A glycine lies exposed on a helix at the centre of this site, where its lack of a side chain lets a binder approach the backbone. Leucines lie beside it, with acidic residues on one flank and arginines on the other. The target is a DUF3040 domain-containing protein.

Target sequence: MTELRTAVSRLRRELAGHPSEFPDRGIAEDELAALDAMAASGTPEIPRLRRSLLLVAGAIGSVSALAPGLRAVRIAVDLFGEPPRHS

The starting design, a helical minibinder of 65 residues: SSAREEMIDTFREFVRRRRARAGGGGPASEEDIKDLVKKLRIFAKMMKIDMDEKRFEEIVKAIVQ

The two are predicted to dock like this:
């Protein structure tokens, strides 16, 4: 739960500070805001999380500076869909 | 498959929103098509959908016609 919010917040800050304009920046900004809202809700639907992640990935997937942040969000969404484990 | 349909629906939304931000407009250029193929390939990778490279181009062209 908190891992998703942390990853999304970090990527939002990295996007906001990214110096270059590119055509899909607005899509990325909108969908990261949606991811943040879903993570804060506590009961997000997994298909909606994946849809927003997909739109973000399409928007910024070619921007190499944002790749680590995108990977962190992807990992957090994947973990959200799995049961917790005890080891 | 329903995963492929979901991917294409989401990609159609992406294209619509990109075009709206660009002020709507004219026919997609060859450069636009090449960029959108790259975006669709990213979608397929994220959803773990395996498709032939020519299939990506066919889908993009059908959407932007």
């Amino acid at each position: 739960m908190t891992e998703l919010r942390t990853a999304v917040s970090r990527l939002r800050r990295e996007l906001a500070g990214h110096p270059s304009e590119f055509p899909d920046r607005g899509i990325a900004e909108d969908e990261l805001a949606a991811l943040d809202a879903m993570a804060a809700s506590g009961t997000p639907e997994i298909p909606r999380l994946r849809r927003s992640l997909l739109l973000v990935a399409g928007a910024i997937g070619s921007v190499s500076a944002l790749a680590p942040g995108l990977r962190a969000v992807r990992i957090a969404v994947d973990l959200f869909g799995e049961p917790p484990r005890h080891s | 498959s329903s995963a492929r349909e979901e991917m294409i629906d989401t990609f159609r939304e992406f294209v619509r929103r990109r075009r709206a931000r660009a002020g709507g407009g004219g026919p997609a250029s060859e450069e636009d098509i090449k960029d959108l193929v790259k975006k669709l390939r990213i979608f397929a990778k994220m959803m773990k959908i395996d498709m032939d490279e020519k299939r990506f181009e066919e889908i993009v062209k059908a959407i932007v016609q």

All structures and binding changes here are computed, and none has been checked by experiment.

The glycine is target G58. Binder F14 and F43 rest against it, while binder T10, M46 and M47 gather around target L54. Binder R17, R18 and R21 face the acidic flank of target D24, D30 and E31. Each step makes substitutions in the parent sequence, the best design so far.

Step 1, R21G+F43I+M46V, is predicted to diminish binding sharply. Glycine removes a salt bridge to target D30, and the other substitutions shorten side chains lying against target L54. The variant cannot be placed reliably, so its new contacts are unknown.

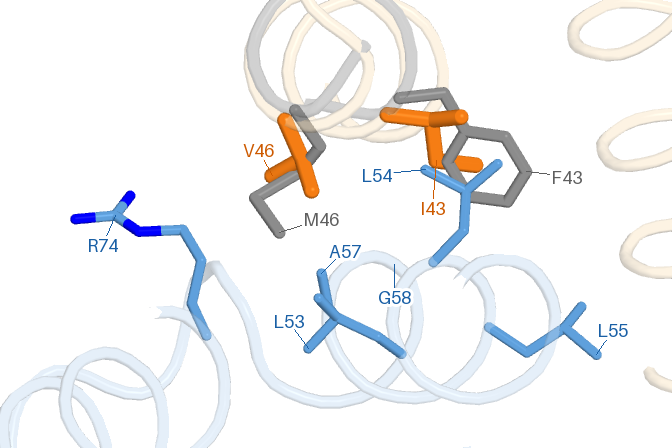
M46V and F43I laid onto the parent pose near target L54 and G58, with old side chains gray, new ones orange and target residues blue. These views use one predicted model apiece and draw its polar contacts as dashes; only those that persist from model to model count as bonds in the text.

In step 2, T10R+E13L+R21L+K39R, predicted affinity decreases. Binder R39 adds hydrogen bonds to target A59 and S62, but R10 loses one to target R51, and the leucines give up salt bridges to target R51 and D30. The polar losses may outweigh the gains.

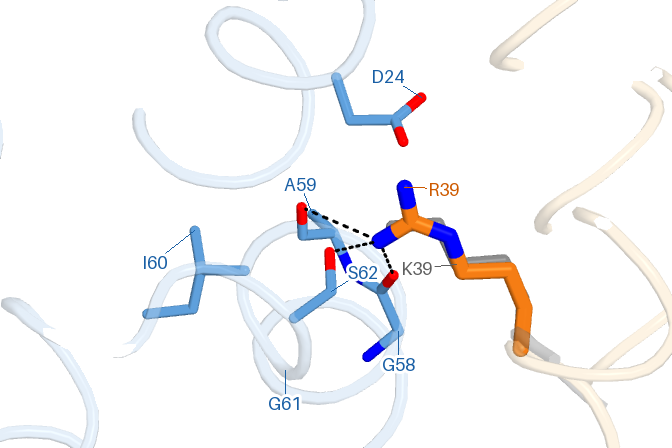
K39R beside target D24, G58, A59 and S62.

Step 3 tries E13A+R17H+R18E+R21Y, and predicted affinity falls steeply. The arginines that paired with the acidic flank are gone, and the binder adopts a different pose, with their replacements against target R48 and R51. Charge pairing probably helps set the original orientation.

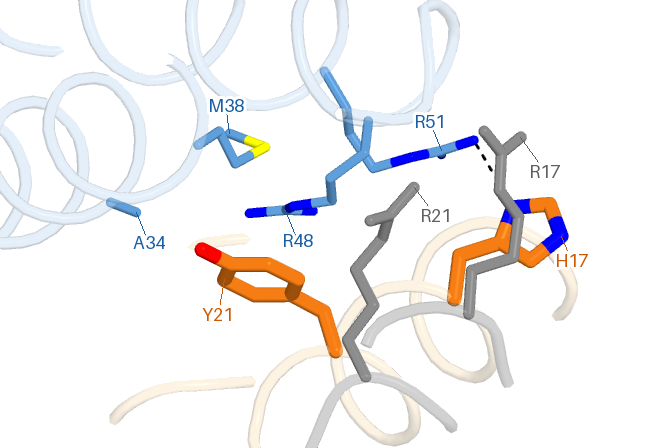
R17H and R21Y near target R48 and R51, with the old binder laid onto the new pose.

With R18Y+R21E+F43I+M46Q in step 4, predicted affinity decreases greatly. No dependable pose emerges, but the parent's salt bridges to target D24 and D30 lose their arginines, and a glutamate at binder position 21 could repel D30.

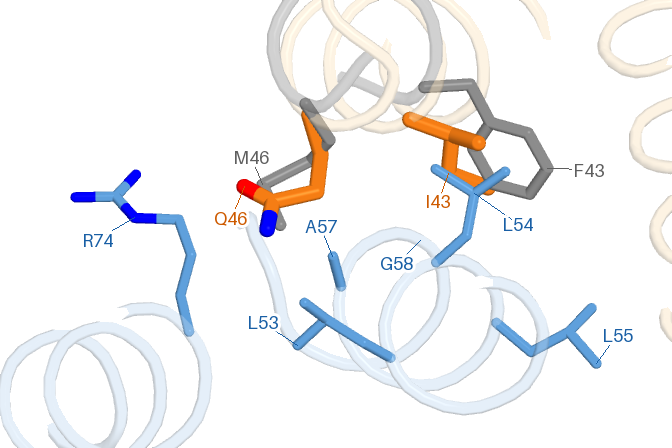
M46Q and F43I laid onto the parent pose near target L54, A57 and G58.

Step 5, R18H+D35Y+M46V+K48N, is predicted to boost binding. Binder D35 sat near the like charge of target D24, whereas tyrosine hydrogen bonds to it and leans on target P23. Binder H18 also hydrogen bonds to D24, although the salt bridges from positions 18 and 39 disappear. Binder V46 stays against target L54 and its backbone bonds to target R74, while N48 makes no lasting contact. Relief of repulsion is a plausible contributor, but no substitution is isolated. This becomes the parent sequence.

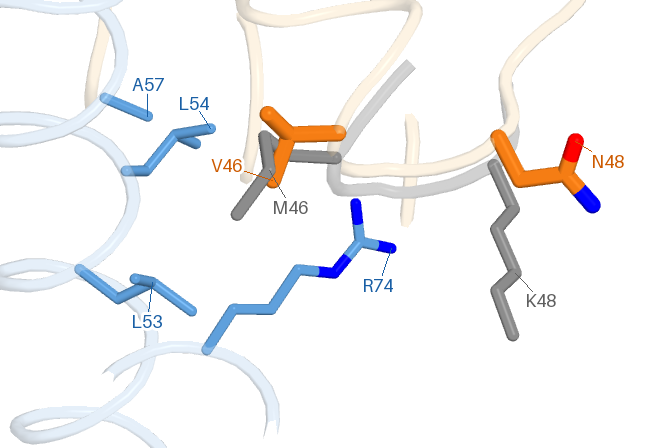
M46V and K48N with target L53, L54, A57 and R74.

Step 6 introduces R17P+I42F+M47Y, and predicted affinity falls a long way. Proline loses the salt bridges to target D30 and E31 and may distort the binder's first helix. The two aromatics add bulk but meet the same target residues as before.

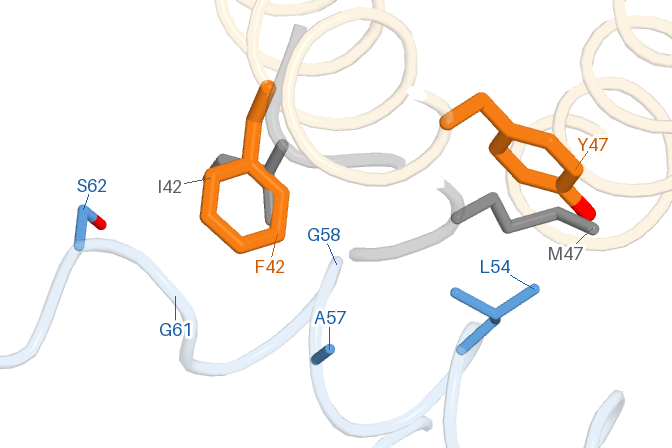
I42F and M47Y beside target L54, A57 and G61.

T10N+H18N+Y35K, step 7, is predicted to diminish binding. The asparagines preserve hydrogen bonds to target R51 and D24 but pack less, and lysine abandons the tyrosine's hold on target P23 and D24. Hydrogen bonds alone seem an incomplete substitute for close fit.

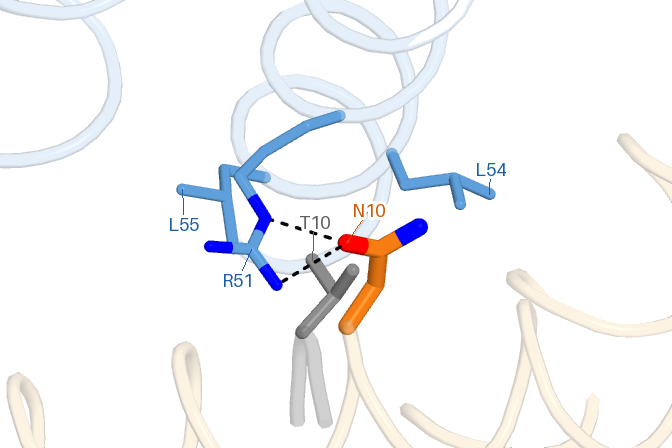
T10N beside target R51, L54 and L55.

In step 8, M7V+D32E+F43I, predicted affinity rises. Binder I43 keeps the phenylalanine's contacts with target L54 and G58 but not L55, and V7 and E32 stay off the interface. Elsewhere binder E6 reaches target R50 and binder K39 bonds to target S62, while binder T10 leaves target R51. The contacts single out no cause. This is the new parent sequence, and it carries both F43I and M46V from step 1, a reminder that a group's result is no verdict on each member.

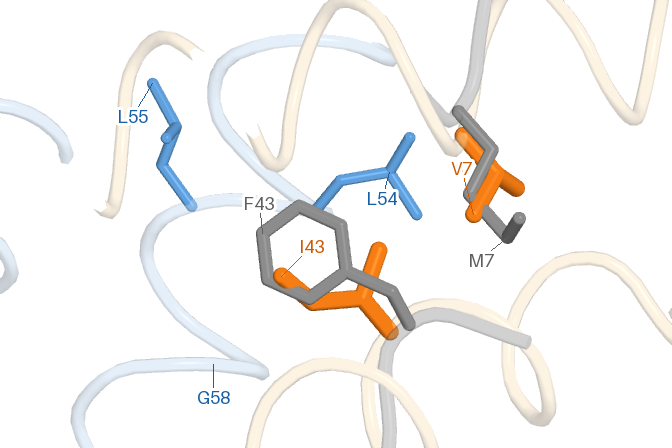
F43I and M7V with target L54, L55 and G58.

Step 9, H18Y+I43L+K45Y+N48G, brings a large decrease in predicted affinity. Binder Y18 lies against target P23 in place of the histidine's hydrogen bond to target D24. That loss may matter, since binder L43 retains its packing and adds target A57, and position 45 only grazes target R74 either way.

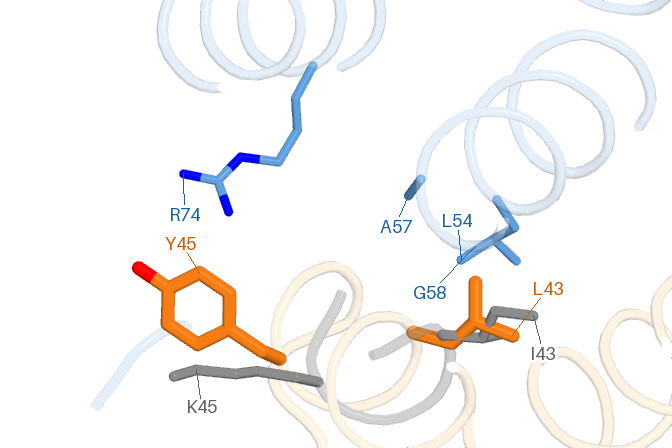
I43L and K45Y near target L54, A57, G58 and R74.

Step 10 makes E13P+R17M+K39R+M47W, and predicted affinity falls sharply. Binder positions 13 and 17 lose their salt bridges to target R51, D30 and E31, and proline again enters a helix. Binder R39 drops a hydrogen bond to target A59. New packing by binder M17 on target L55 and binder W47 on target L53 apparently cannot compensate.

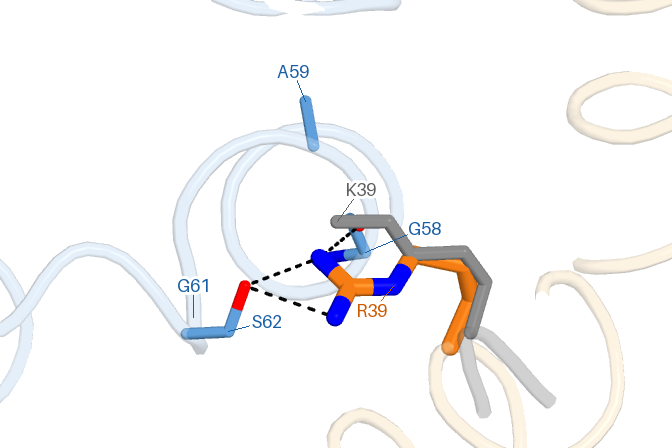
K39R beside target G58, A59, G61 and S62.

R4E+A44L+I63F, step 11, is predicted to diminish binding. None of these positions steadily touches the target before or after, so direct contacts do not explain the result. The larger side chains might disturb how the binder's helices fit together.

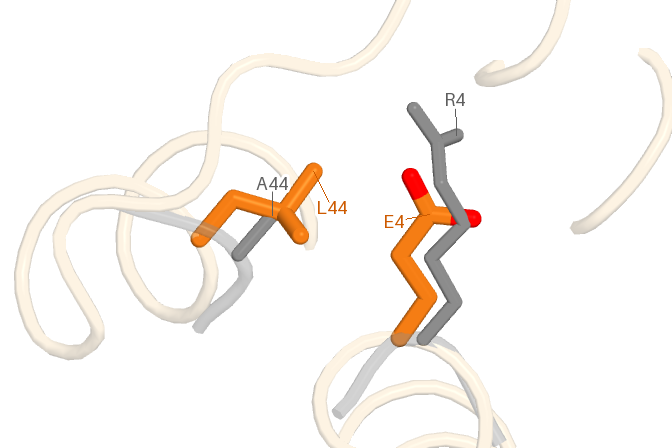
R4E and A44L, with no target residue close enough to draw.

With D9R+T10F+R17L in step 12, predicted affinity decreases. Binder F10 spreads over target R50, R51 and L54 but leaves L55, and binder R9 finds no partner. Binder L17 still meets target I27 but cannot pair with target D30 and E31, suggesting that the arginine's charge matters beyond its packing.

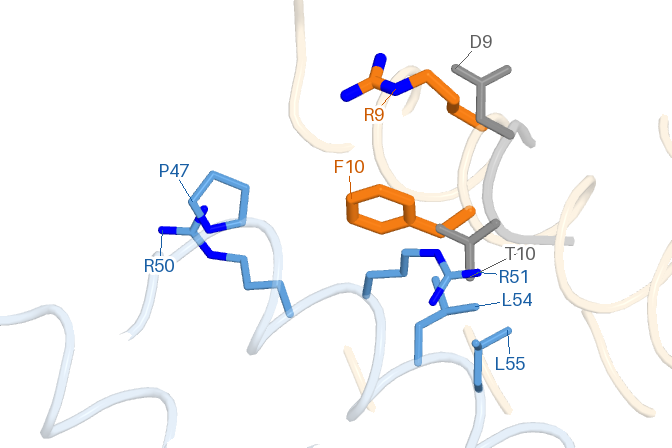
T10F and D9R near target R50, R51, L54 and L55.

Step 13, T10M+F14I+K39T+V46Q, is predicted to diminish binding greatly. Where binder F14 spanned target D24, I27, L55, G58 and A59, isoleucine reaches only L54 and L55. Threonine loses the lysine's hydrogen bonds, methionine trades target L55 for R50, and glutamine moves to target G61 and L70. The pose shifts, perhaps because several anchors change at once.

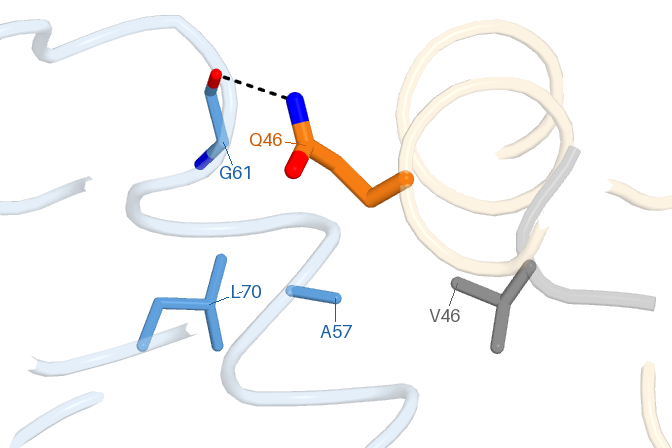
V46Q near target A57, G61 and L70, with the old binder laid onto the new pose.

Step 14, S2T+E57R+A62E, leaves predicted affinity about the same. These binder positions have no stable contact with the target in either form, which fits their tolerance even of charge changes. The parent sequence is retained.

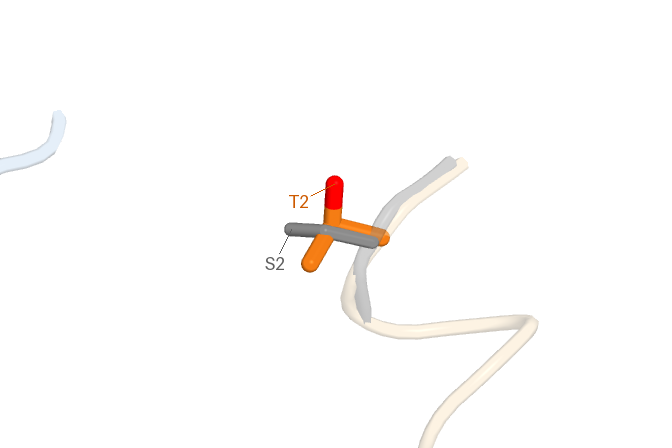
S2T, with no target residue near enough to show.

In step 15, K39A+I42L+K45M, predicted affinity is essentially unchanged. Alanine still touches target G58 but loses the hydrogen bonds to target G58, A59 and S62, so these appear dispensable in this combination. Leucine keeps target G61 and S62 while releasing A57, and methionine, like the lysine before it, only brushes target R74. The substitutions are not carried forward.

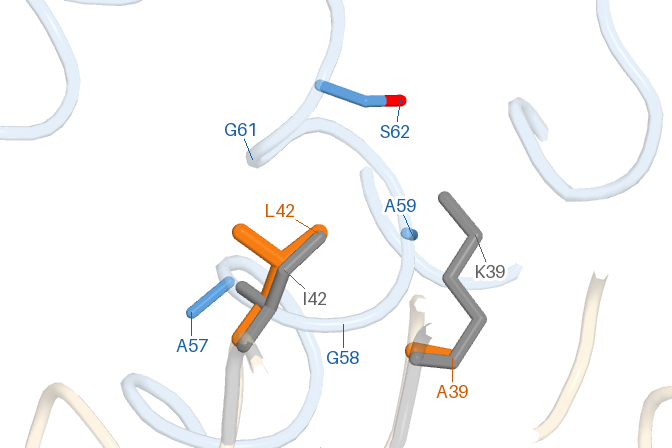
I42L and K39A beside target A57, G58, G61 and S62.

Step 16 tries E13L+Y35S+I42T+V46M, and predicted affinity falls steeply. Leucine loses the salt bridge to target R51, serine does not reach target P23 or D24, and threonine keeps only a faint contact with target G61. Methionine exchanges target L53 and L54 for A57 and L70. The cost is probably spread across the interface.

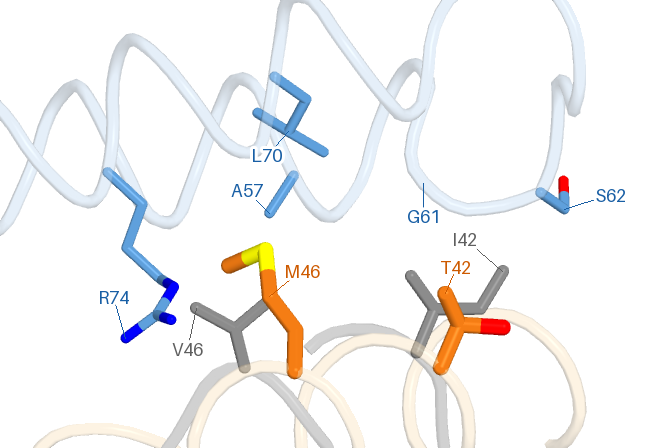
V46M and I42T near target A57, G61, L70 and R74, with the old binder laid onto the new pose.

H18R+K38Y+M47W, step 17, is predicted to diminish binding strongly. Binder R18 regains its salt bridge to target D24, binder Y38 settles on target S62, and tryptophan trades target R50 for L53. These contacts do not explain so large a loss. Added bulk may unsettle the fit, as binder R17 and I42 lose packing on target I27 and A57, respectively.

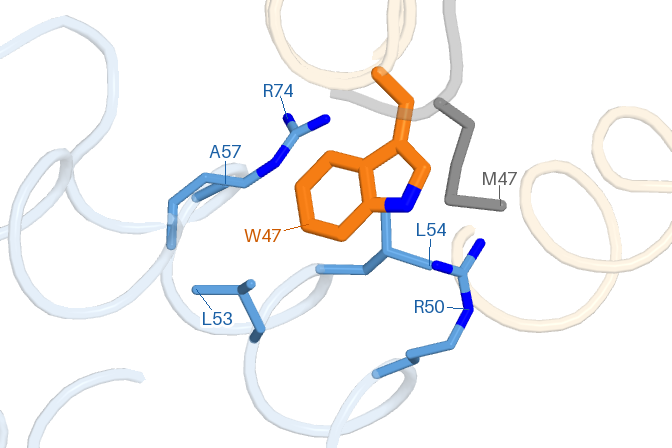
M47W beside target R50, L53 and L54.

With E13K+R17W+Y35I in step 18, predicted affinity decreases sharply. Lysine places a positive charge beside target R51, where glutamate formed a salt bridge. Tryptophan leaves the acidic flank for target L55, and isoleucine loses target P23 and D24. The pose shifts, consistent with weakened polar anchoring on both flanks.

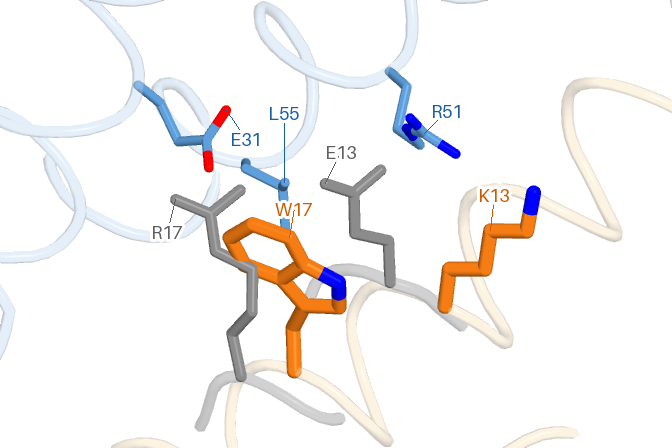
R17W and E13K near target E31, R51 and L55, with the old binder laid onto the new pose.

Step 19 makes D9A+G24I+K38S+L40F, and predicted affinity holds roughly steady. Binder D9 and K38 only skimmed target R51 and S62, and none of the new residues engages the target, so little appears to be lost or gained. The parent sequence stays.

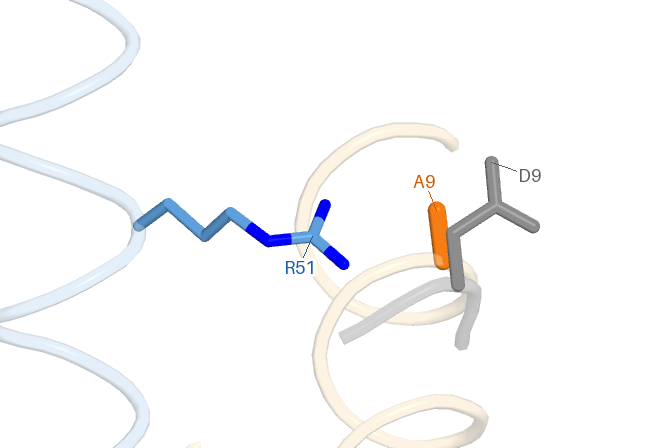
D9A near target R51.

The best design overall comes from step 8. It carries M7V+R18H+D32E+D35Y+F43I+M46V+K48N, has a confidently modelled interface, and is predicted to bind far better than the starting design.

Final sequence: SSAREEVIDTFREFVRRHRARAGGGGPASEEEIKYLVKKLRIIAKVMNIDMDEKRFEEIVKAIVQ

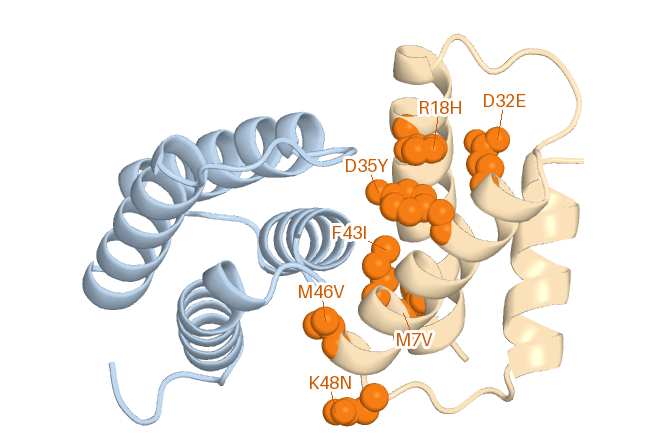
The final complex, with the target pale blue, the binder pale orange and side chains that differ from the start as orange spheres.

The predictions favor a compact hydrophobic centre with matched polar edges, although each preference is inferred from grouped substitutions. In the centre, binder F14 lays an aromatic ring across target I27, L55 and G58. Binder T10, I42, I43, V46 and M47 cover the target surface around L54, A57 and G61 with small or medium side chains.

At the edges, the predictions favor arginine at binder position 17 for target D30 and E31, and glutamates at positions 6 and 13 for target R50 and R51. Target D24 is well served by binder H18 and Y35, whose rings both pack and hydrogen bond in that loop. Binder K39 looks more replaceable than its hydrogen bonds suggest, and position 42 appears to accept leucine.

The changes to avoid are those that repeatedly accompany lower predicted affinity: removing the charge of binder E13 or R17, replacing Y35, enlarging T10, putting an aromatic at position 47, and introducing proline into the first helix.